# Reshaping a minibinder against an HxlR family regulator

A phenylalanine on a helix is the most distinctive residue of this site on the target, an HxlR family transcriptional regulator from Actinomycetes. Around it lie several basic side chains and a loop with two adjacent prolines.

Target sequence: MRDPVRRAMEICPIEVGVAVAGGDWKMTTVSKLAPGPLRFGELQREVGPVSAKTLTRQLRALETDGVVIRTVYAEVPPRVTYELTEAGMALADIADQLGSWGKKYVGDPADSELRSG

Starting binder, 78 residues: MKTLEEIFKKYLKDIPEKVAKAIAKEIKKVYKENKDDVEVVKITLYDYMQAYGDFSDDDKLAKEFIKEVIEELKKLKQ

Predicted structure:
Amino acid sequence: MRDPVRRAMEICPIEVGVAVAGGDWKMTTVSKLAPGPLRFGELQREVGPVSAKTLTRQLRALETDGVVIRTVYAEVPPRVTYELTEAGMALADIADQLGSWGKKYVGDPADSELRSG
Amino acid sequence: MKTLEEIFKKYLKDIPEKVAKAIAKEIKKVYKENKDDVEVVKITLYDYMQAYGDFSDDDKLAKEFIKEVIEELKKLKQ
């Protein structure tokens, strides 16, 4: 795991979660990997308007932190996939809860009385 | 035509000749079977970049690679 993650536990367990999960598109990436392994291009499409540069950097951080496994299949042509570890699956459950919180925080369009037009 | 193989060897560092030939055949098939959809080609090329050279975090180099492959695919289609 990365040093900031390792040191965060000395402060508070919540800071470990922030250190691992923080970063552009990280939690979205974890969420999109929950159904199963994906290749890079498939994942980029699922995540949305993320640049290849950003997605590559976040996948490397997630791999170093033990959230994601990168698998290179020995075949011709080569196939590379990304999938969640057990820790990554637990984080995906948290990502779902964070999504629910975010939806409620900004207001669910279905619950809004302002759309009575 | 060997131009796709040369493009792959130019950009995908240390790629074996056999692999360069195989992915040249694969990307032509992908292009044709997906009705010349450039976005599917781009997706496939990023997968190759994950296996060799790994320059997907260099936007300029990645765009140049993709452009050369797509231009060659369009030429071969004609």

Every structure and every effect on binding described here is computed, and none is measured. The starting binder has no reliably predicted position on the target. Each variant edits the running best and is compared with it.

## 1. Asp47Arg/Tyr52Phe/Asp54Leu

With Asp47Arg/Tyr52Phe/Asp54Leu, computed binding goes down. The edits remove acids from the binder's helix 3 and the following loop, along with a tyrosine hydroxyl. Neither design docks convincingly, so contacts cannot explain the difference. The starting sequence remains the running best.

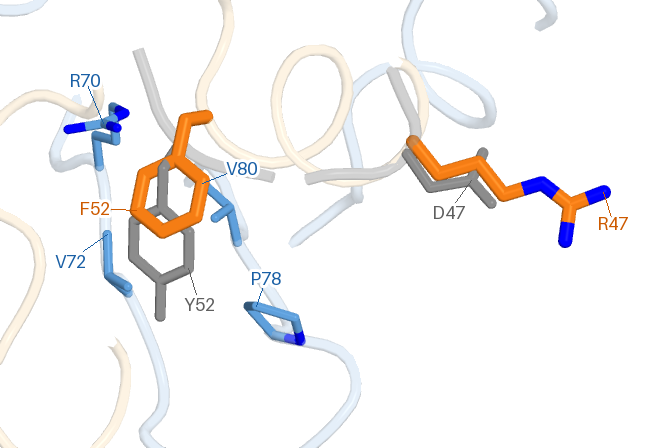
Tyr52Phe and Asp47Arg near target Arg70, Val72, Pro78 and Val80, with the old binder laid onto the new pose, old side chains gray, new ones orange and target residues blue. Here and below, any dashes link polar atoms that lie close in one sampled model; only those that persist from model to model count as bonds in the text.

## 2. Ile23Met/Ile43Thr

The predicted effect of Ile23Met/Ile43Thr is positive, and both edits are carried forward. A defined pose appears: Met23 in helix 2 rests on target Pro77, and Thr43 in helix 3 on target Gly41. Flexible methionine may mold to the proline ring, while smaller threonine may allow a closer approach. Either could be responsible.

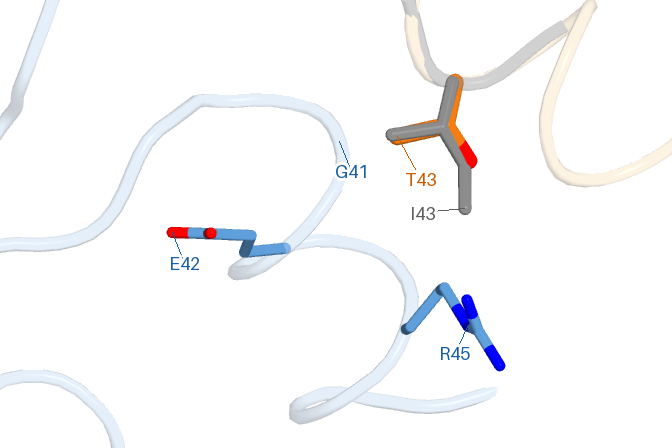
Ile43Thr beside target Gly41, Glu42 and Arg45.

## 3. Tyr46Leu/Asp47Ser

Tyr46Leu/Asp47Ser sends computed binding sharply down and is discarded. In the running best, helix 3 lays Tyr46 against target Phe40 and Ala52, while Asp47 forms a salt bridge with target Arg39. Without the ring and the charge, the pose becomes uncertain. Leucine may be too short to replace tyrosine here.

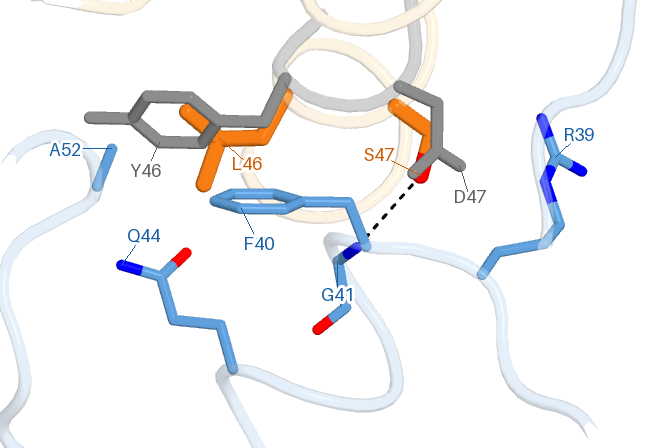
Tyr46Leu and Asp47Ser with target Arg39, Phe40 and Ala52.

## 4. Lys13Val/Gly53Asp/Ile66Val

Computed binding goes up with Lys13Val/Gly53Asp/Ile66Val, the new running best. In the loop after helix 3, glycine made no lasting contact, but Asp53 forms salt bridges with target Arg60 and Arg70. This is the likeliest source of the gain, since positions 13 and 66 stay off the interface. Binder Ala22 also reaches target Pro77, although Asp47, Gln50 and Tyr52 give up some contacts.

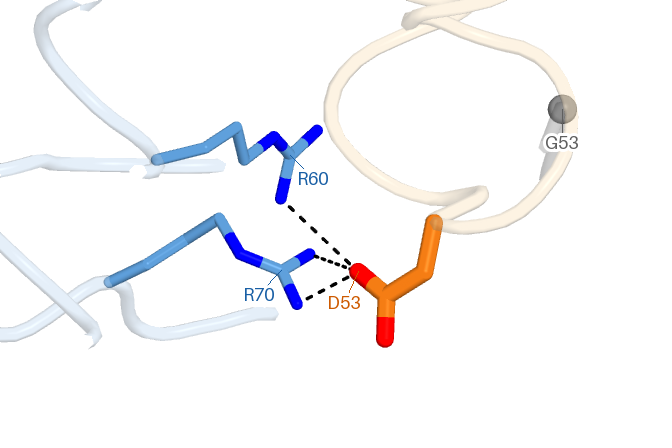
Gly53Asp with target Arg60 and Arg70, the old binder laid onto the new pose.

## 5. Asp47Ser/Gln50Leu/Ser56Pro

For Asp47Ser/Gln50Leu/Ser56Pro, the predicted effect is negative, so the running best stands. Asp47 was hydrogen-bonded to the backbone of target Gly41. Gln50, also in helix 3, lay against target Phe40, Val80 and Tyr82 and hydrogen-bonded to Thr56 and Tyr82. Binder Ser56 only grazed the target, but proline could distort its loop. The variant has no dependable pose, and no single edit can be blamed.

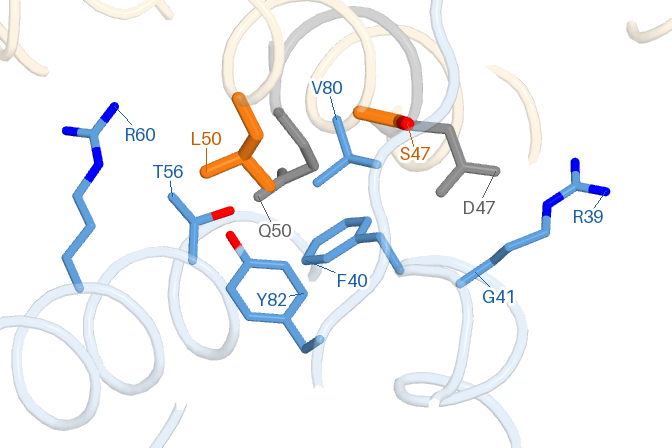
Gln50Leu and Asp47Ser among target Phe40, Gly41, Thr56 and Tyr82.

## 6. Ala51Asn/Asp53Gly/Asp59Gly

Ala51Asn/Asp53Gly/Asp59Gly has a strongly negative predicted effect and is dropped. It removes the salt bridges from binder Asp53 to target Arg60 and Arg70, and from Asp59 in helix 4 to target Lys53. It also places a polar amide where Ala51 skimmed target Val72, Pro78 and Val80. Together, these changes may explain why the pose is lost.

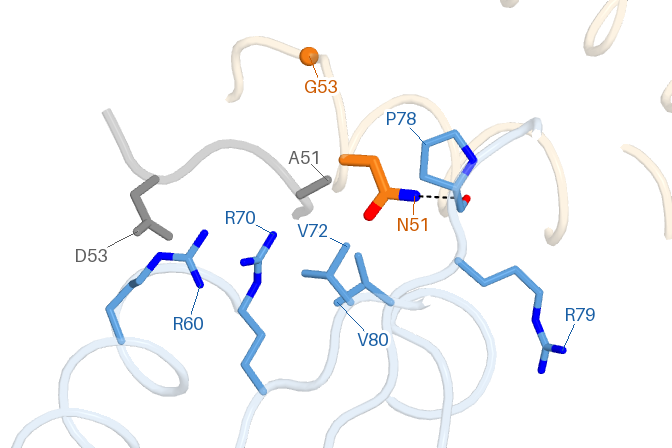
Ala51Asn and Asp53Gly near target Arg60, Arg70, Pro78 and Val80.

## 7. Asp47Gly/Asp57Asn/Lys63Asp

With Asp47Gly/Asp57Asn/Lys63Asp, computed binding goes up, and all three edits are kept. Lys63 in helix 4 had no stable partner, whereas Asp63 pairs with target Lys53, a charge reversal suited to this basic surface. Gly47 gives up the hydrogen bond to target Gly41 and just brushes Phe40. Loop position 57 stays marginal. The new salt bridge is a plausible cause, though it is not tested alone.

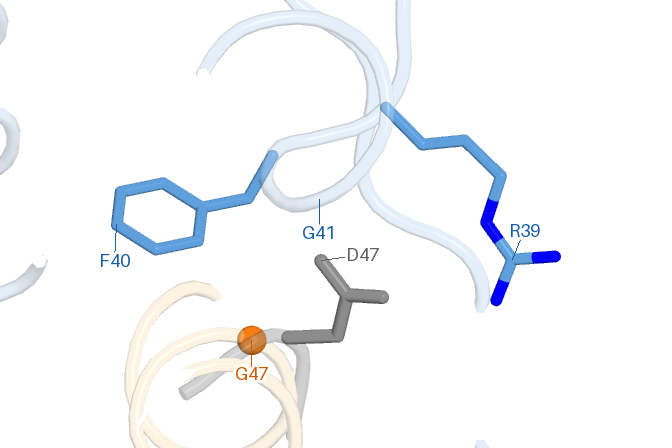
Asp47Gly beside target Arg39, Phe40 and Gly41.

## 8. Lys18Phe/Met23Phe

Lys18Phe/Met23Phe brings computed binding down and is set aside. In helix 2, Phe18 touches target Val76 as lysine did, and Phe23 covers Pro78 as well as methionine's partner, Pro77. However, binder Val19 and Ala22 lose their hold on this target loop. The bulky rings may be propping the helix away from it.

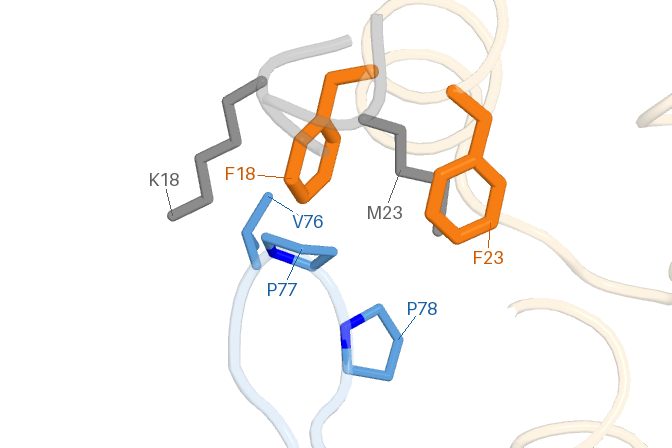
Met23Phe and Lys18Phe against target Val76, Pro77 and Pro78.

## 9. Tyr46Glu/Gln50Ile/Asp59His

The predicted effect of Tyr46Glu/Gln50Ile/Asp59His is large and negative, leaving the running best in place. No trustworthy pose survives. Tyr46 had covered target Phe40, Ala52 and Lys53, a role for which charged glutamate seems ill suited. Isoleucine cannot make the side-chain hydrogen bonds of Gln50, and histidine removes the acid that now pairs with target Arg57. Their separate costs are unknown.

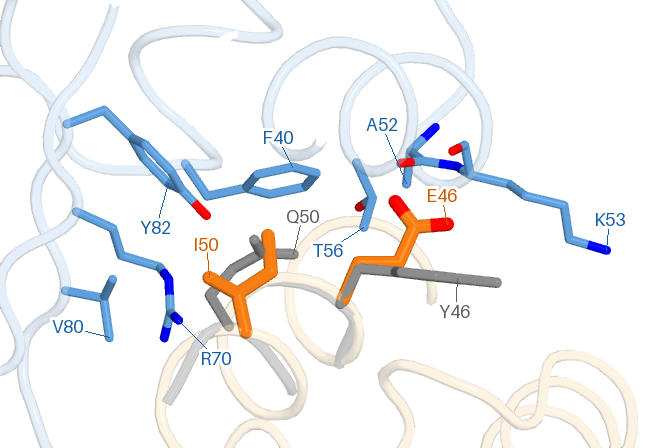
Gln50Ile and Tyr46Glu near target Phe40, Ala52, Thr56 and Tyr82, with the variant laid onto the earlier design's pose.

## 10. Asp53Glu/Asp59Asn

Asp53Glu/Asp59Asn leaves computed binding about level and is not adopted. The longer Glu53 preserves the salt bridge with target Arg70. Neutral Asn59 loses the bridge to target Arg57 and leans on Lys53 instead. This suggests that either acid serves at binder position 53, and that the charge at 59 is dispensable here.

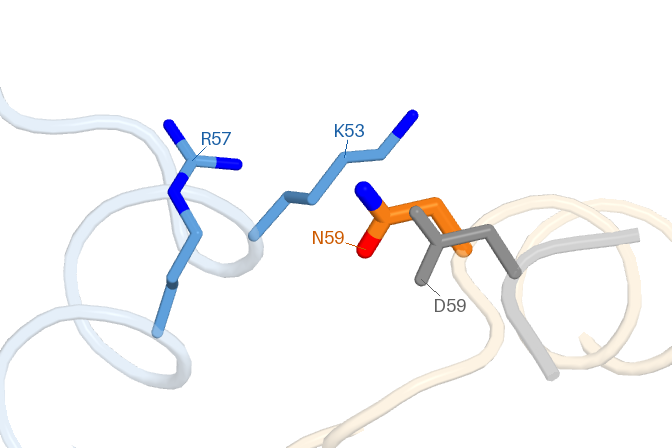
Asp59Asn with target Lys53 and Arg57.

## 11. Gln50Met/Tyr52Leu/Asp53Ser

Computed binding goes down with Gln50Met/Tyr52Leu/Asp53Ser, so none of these edits is retained. Met50 lies on target Thr56 and Arg60 but lacks glutamine's contacts with Phe40, Val80 and Tyr82. Leu52 settles on target Pro78, which tyrosine only grazed. Ser53 loses the bridge to target Arg70, and helix 2 sheds contacts with Val76 and Pro77. The losses appear to outweigh the new packing.

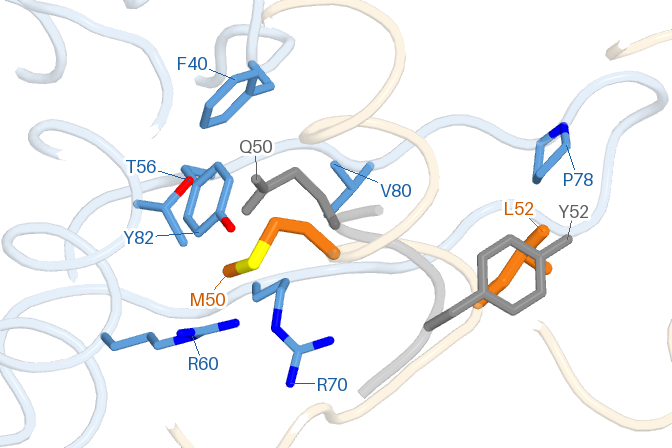
Gln50Met and Tyr52Leu among target Phe40, Thr56, Arg60, Pro78 and Tyr82.

## 12. Thr43His/Gly47Asn/Ala51Val

Under Thr43His/Gly47Asn/Ala51Val, computed binding goes far down, and the variant is rejected. All three edits enlarge residues on helix 3. Thr43 was hydrogen-bonded to target Gln44, Gly47 lay close to Phe40, and Ala51 sat on Pro78. The binder no longer docks with any certainty, perhaps because the added bulk crowds this face.

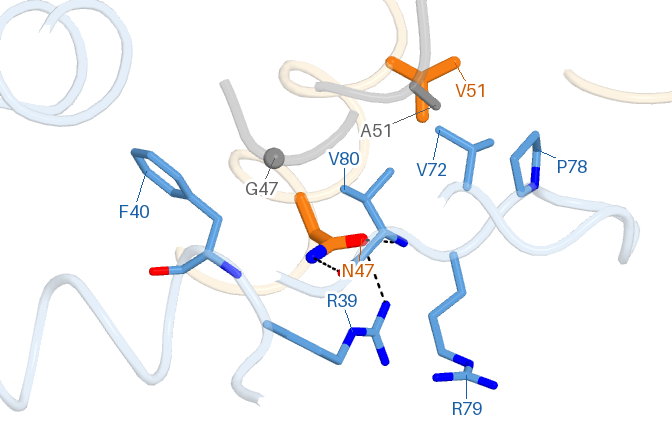
Ala51Val and Gly47Asn near target Phe40, Val72, Pro78 and Val80.

## 13. Ala22Asp/Gly47Asp

Ala22Asp/Gly47Asp has a negative predicted effect, and the running best holds. Restoring Asp47 recovers a salt bridge with target Arg39. In helix 2, however, Asp22 keeps only target Val76 where alanine also touched Pro77, and binder Lys18 slips off Val76. A carboxylate against this nonpolar loop may cost more than the bridge returns.

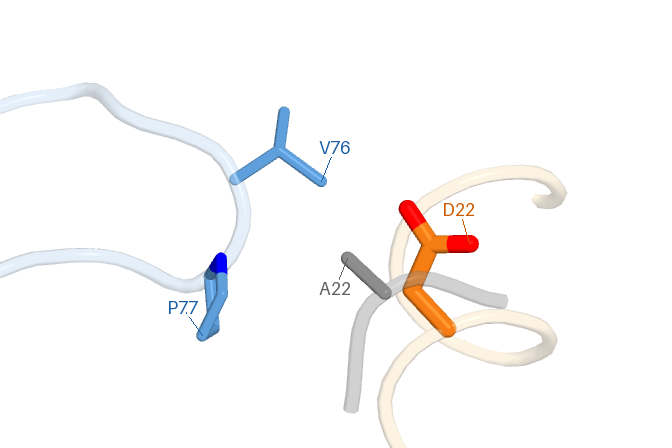
Ala22Asp beside target Val76 and Pro77.

## 14. Met23Glu/Asp59Glu

The predicted effect of Met23Glu/Asp59Glu is roughly neutral, and the edits are left behind. Glu23 still lies on target Pro77, presumably through its methylene groups. Glu59 bridges to target Lys53 as well as Arg57. Binder Val19 gains target Pro78, while Ala22 loses Val76 and Pro77, so gains and losses may cancel.

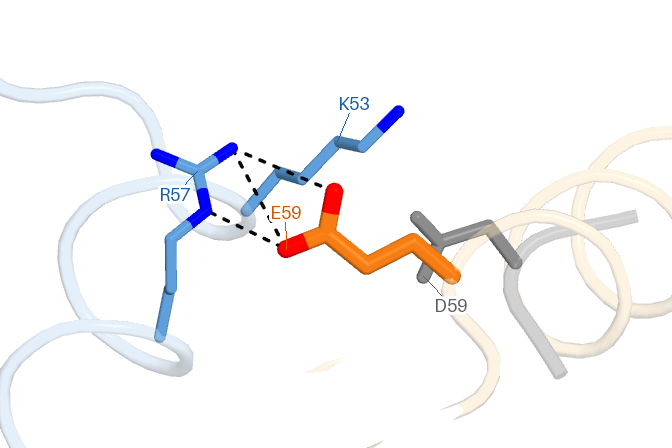
Asp59Glu with target Lys53 and Arg57.

## 15. Gln50Leu/Tyr52Leu

Gln50Leu/Tyr52Leu pushes computed binding up and becomes the running best. Leu50 gives up glutamine's side-chain hydrogen bonds but nestles among target Phe40, Thr56, Arg60 and Tyr82, keeping its backbone bond to Arg70. Leu52 again sits on target Pro78. Binder Met23 and Glu26 gain contacts with the target prolines, although Val19 leaves Val76.

Each leucine appeared earlier in a losing variant, 5 or 11. The accompanying edits or the different background probably mattered there, so a failed combination does not rule out its parts.

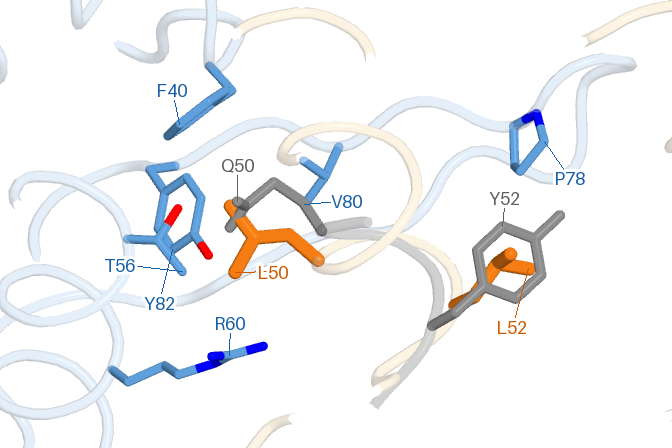
Gln50Leu and Tyr52Leu among target Phe40, Thr56, Arg60, Pro78 and Tyr82.

## 16. Tyr31Phe/Asp54Ala

For Tyr31Phe/Asp54Ala, the predicted effect is positive, and both edits are kept. Position 31 in helix 2 stays off the interface. Loop position 54 hydrogen-bonds to target Arg60 through its backbone, which alanine does as aspartate did. Binder Glu26 gains a salt bridge with target Arg79. The edited residues' own contacts do not explain the gain, which may be indirect.

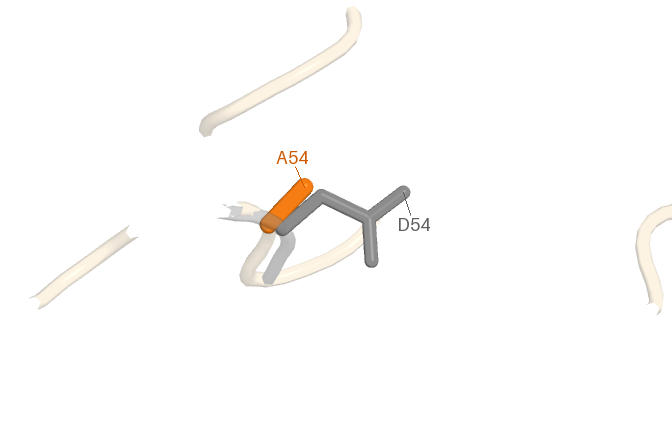
Asp54Ala, with no target residue close enough to be drawn.

## 17. Val19Thr/Met49Ile

With Val19Thr/Met49Ile, computed binding is essentially unchanged, and the running best stays. Before and after, position 19 in helix 2 only skims target Val76 and Pro78, and position 49 in helix 3 only skims Arg60. Binder Ser56 trades packing on target Arg60 for a backbone hydrogen bond, and Asp53 loses its bridge to Arg70, at no evident net cost.

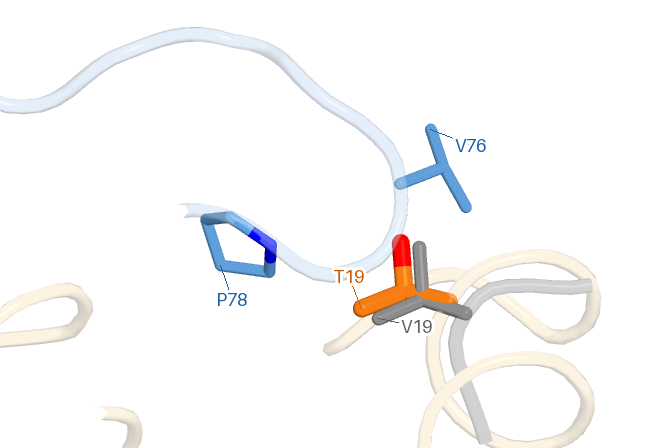
Val19Thr near target Val76 and Pro78.

## What this target wants

The overall best is variant 16, which has a confidently modelled interface and far better predicted binding than the start.

Its sequence: MKTLEEIFKKYLVDIPEKVAKAMAKEIKKVFKENKDDVEVVKTTLYGYMLALDAFSNDDKLADEFVKEVIEELKKLKQ

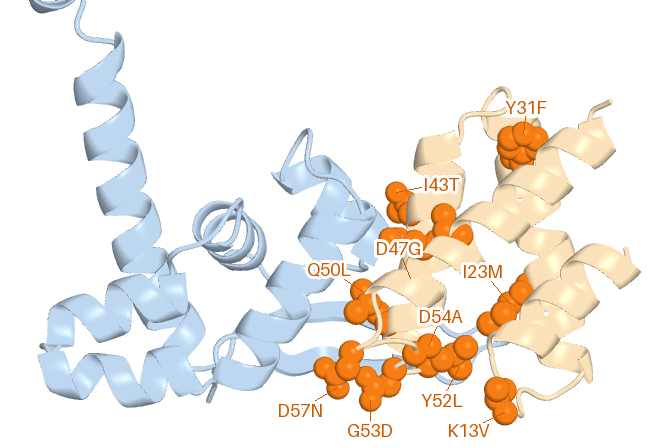
The final complex, with the target pale blue, the binder pale orange and side chains that differ from the start as orange spheres.

The predictions favor a largely nonpolar center on binder helix 3. Aromatic Tyr46 and aliphatic Leu50 both meet target Phe40 and Thr56. Nearby they favor small residues: Thr43, which hydrogen-bonds to target Gln44, along with Gly47 and Ala51.

Against the target's Val76, Pro77 and Pro78 loop, they favor compact or flexible packing from binder Ala22, Met23, Ala51 and Leu52, supported by Tyr48. Around the edge, they favor acids facing basic target residues: binder Glu26 with Arg79, Asp53 with Arg70, and Asp63 with Lys53. Binder positions 19, 49 and 59 appear tolerant of modest changes.

The predictions argue against replacing Tyr46, enlarging positions 43, 47 and 51 together, pairing phenylalanines at 18 and 23, putting an acid at 22, or removing the acid at 53. All of these preferences are inferred from combined edits, so the contribution of each residue remains uncertain.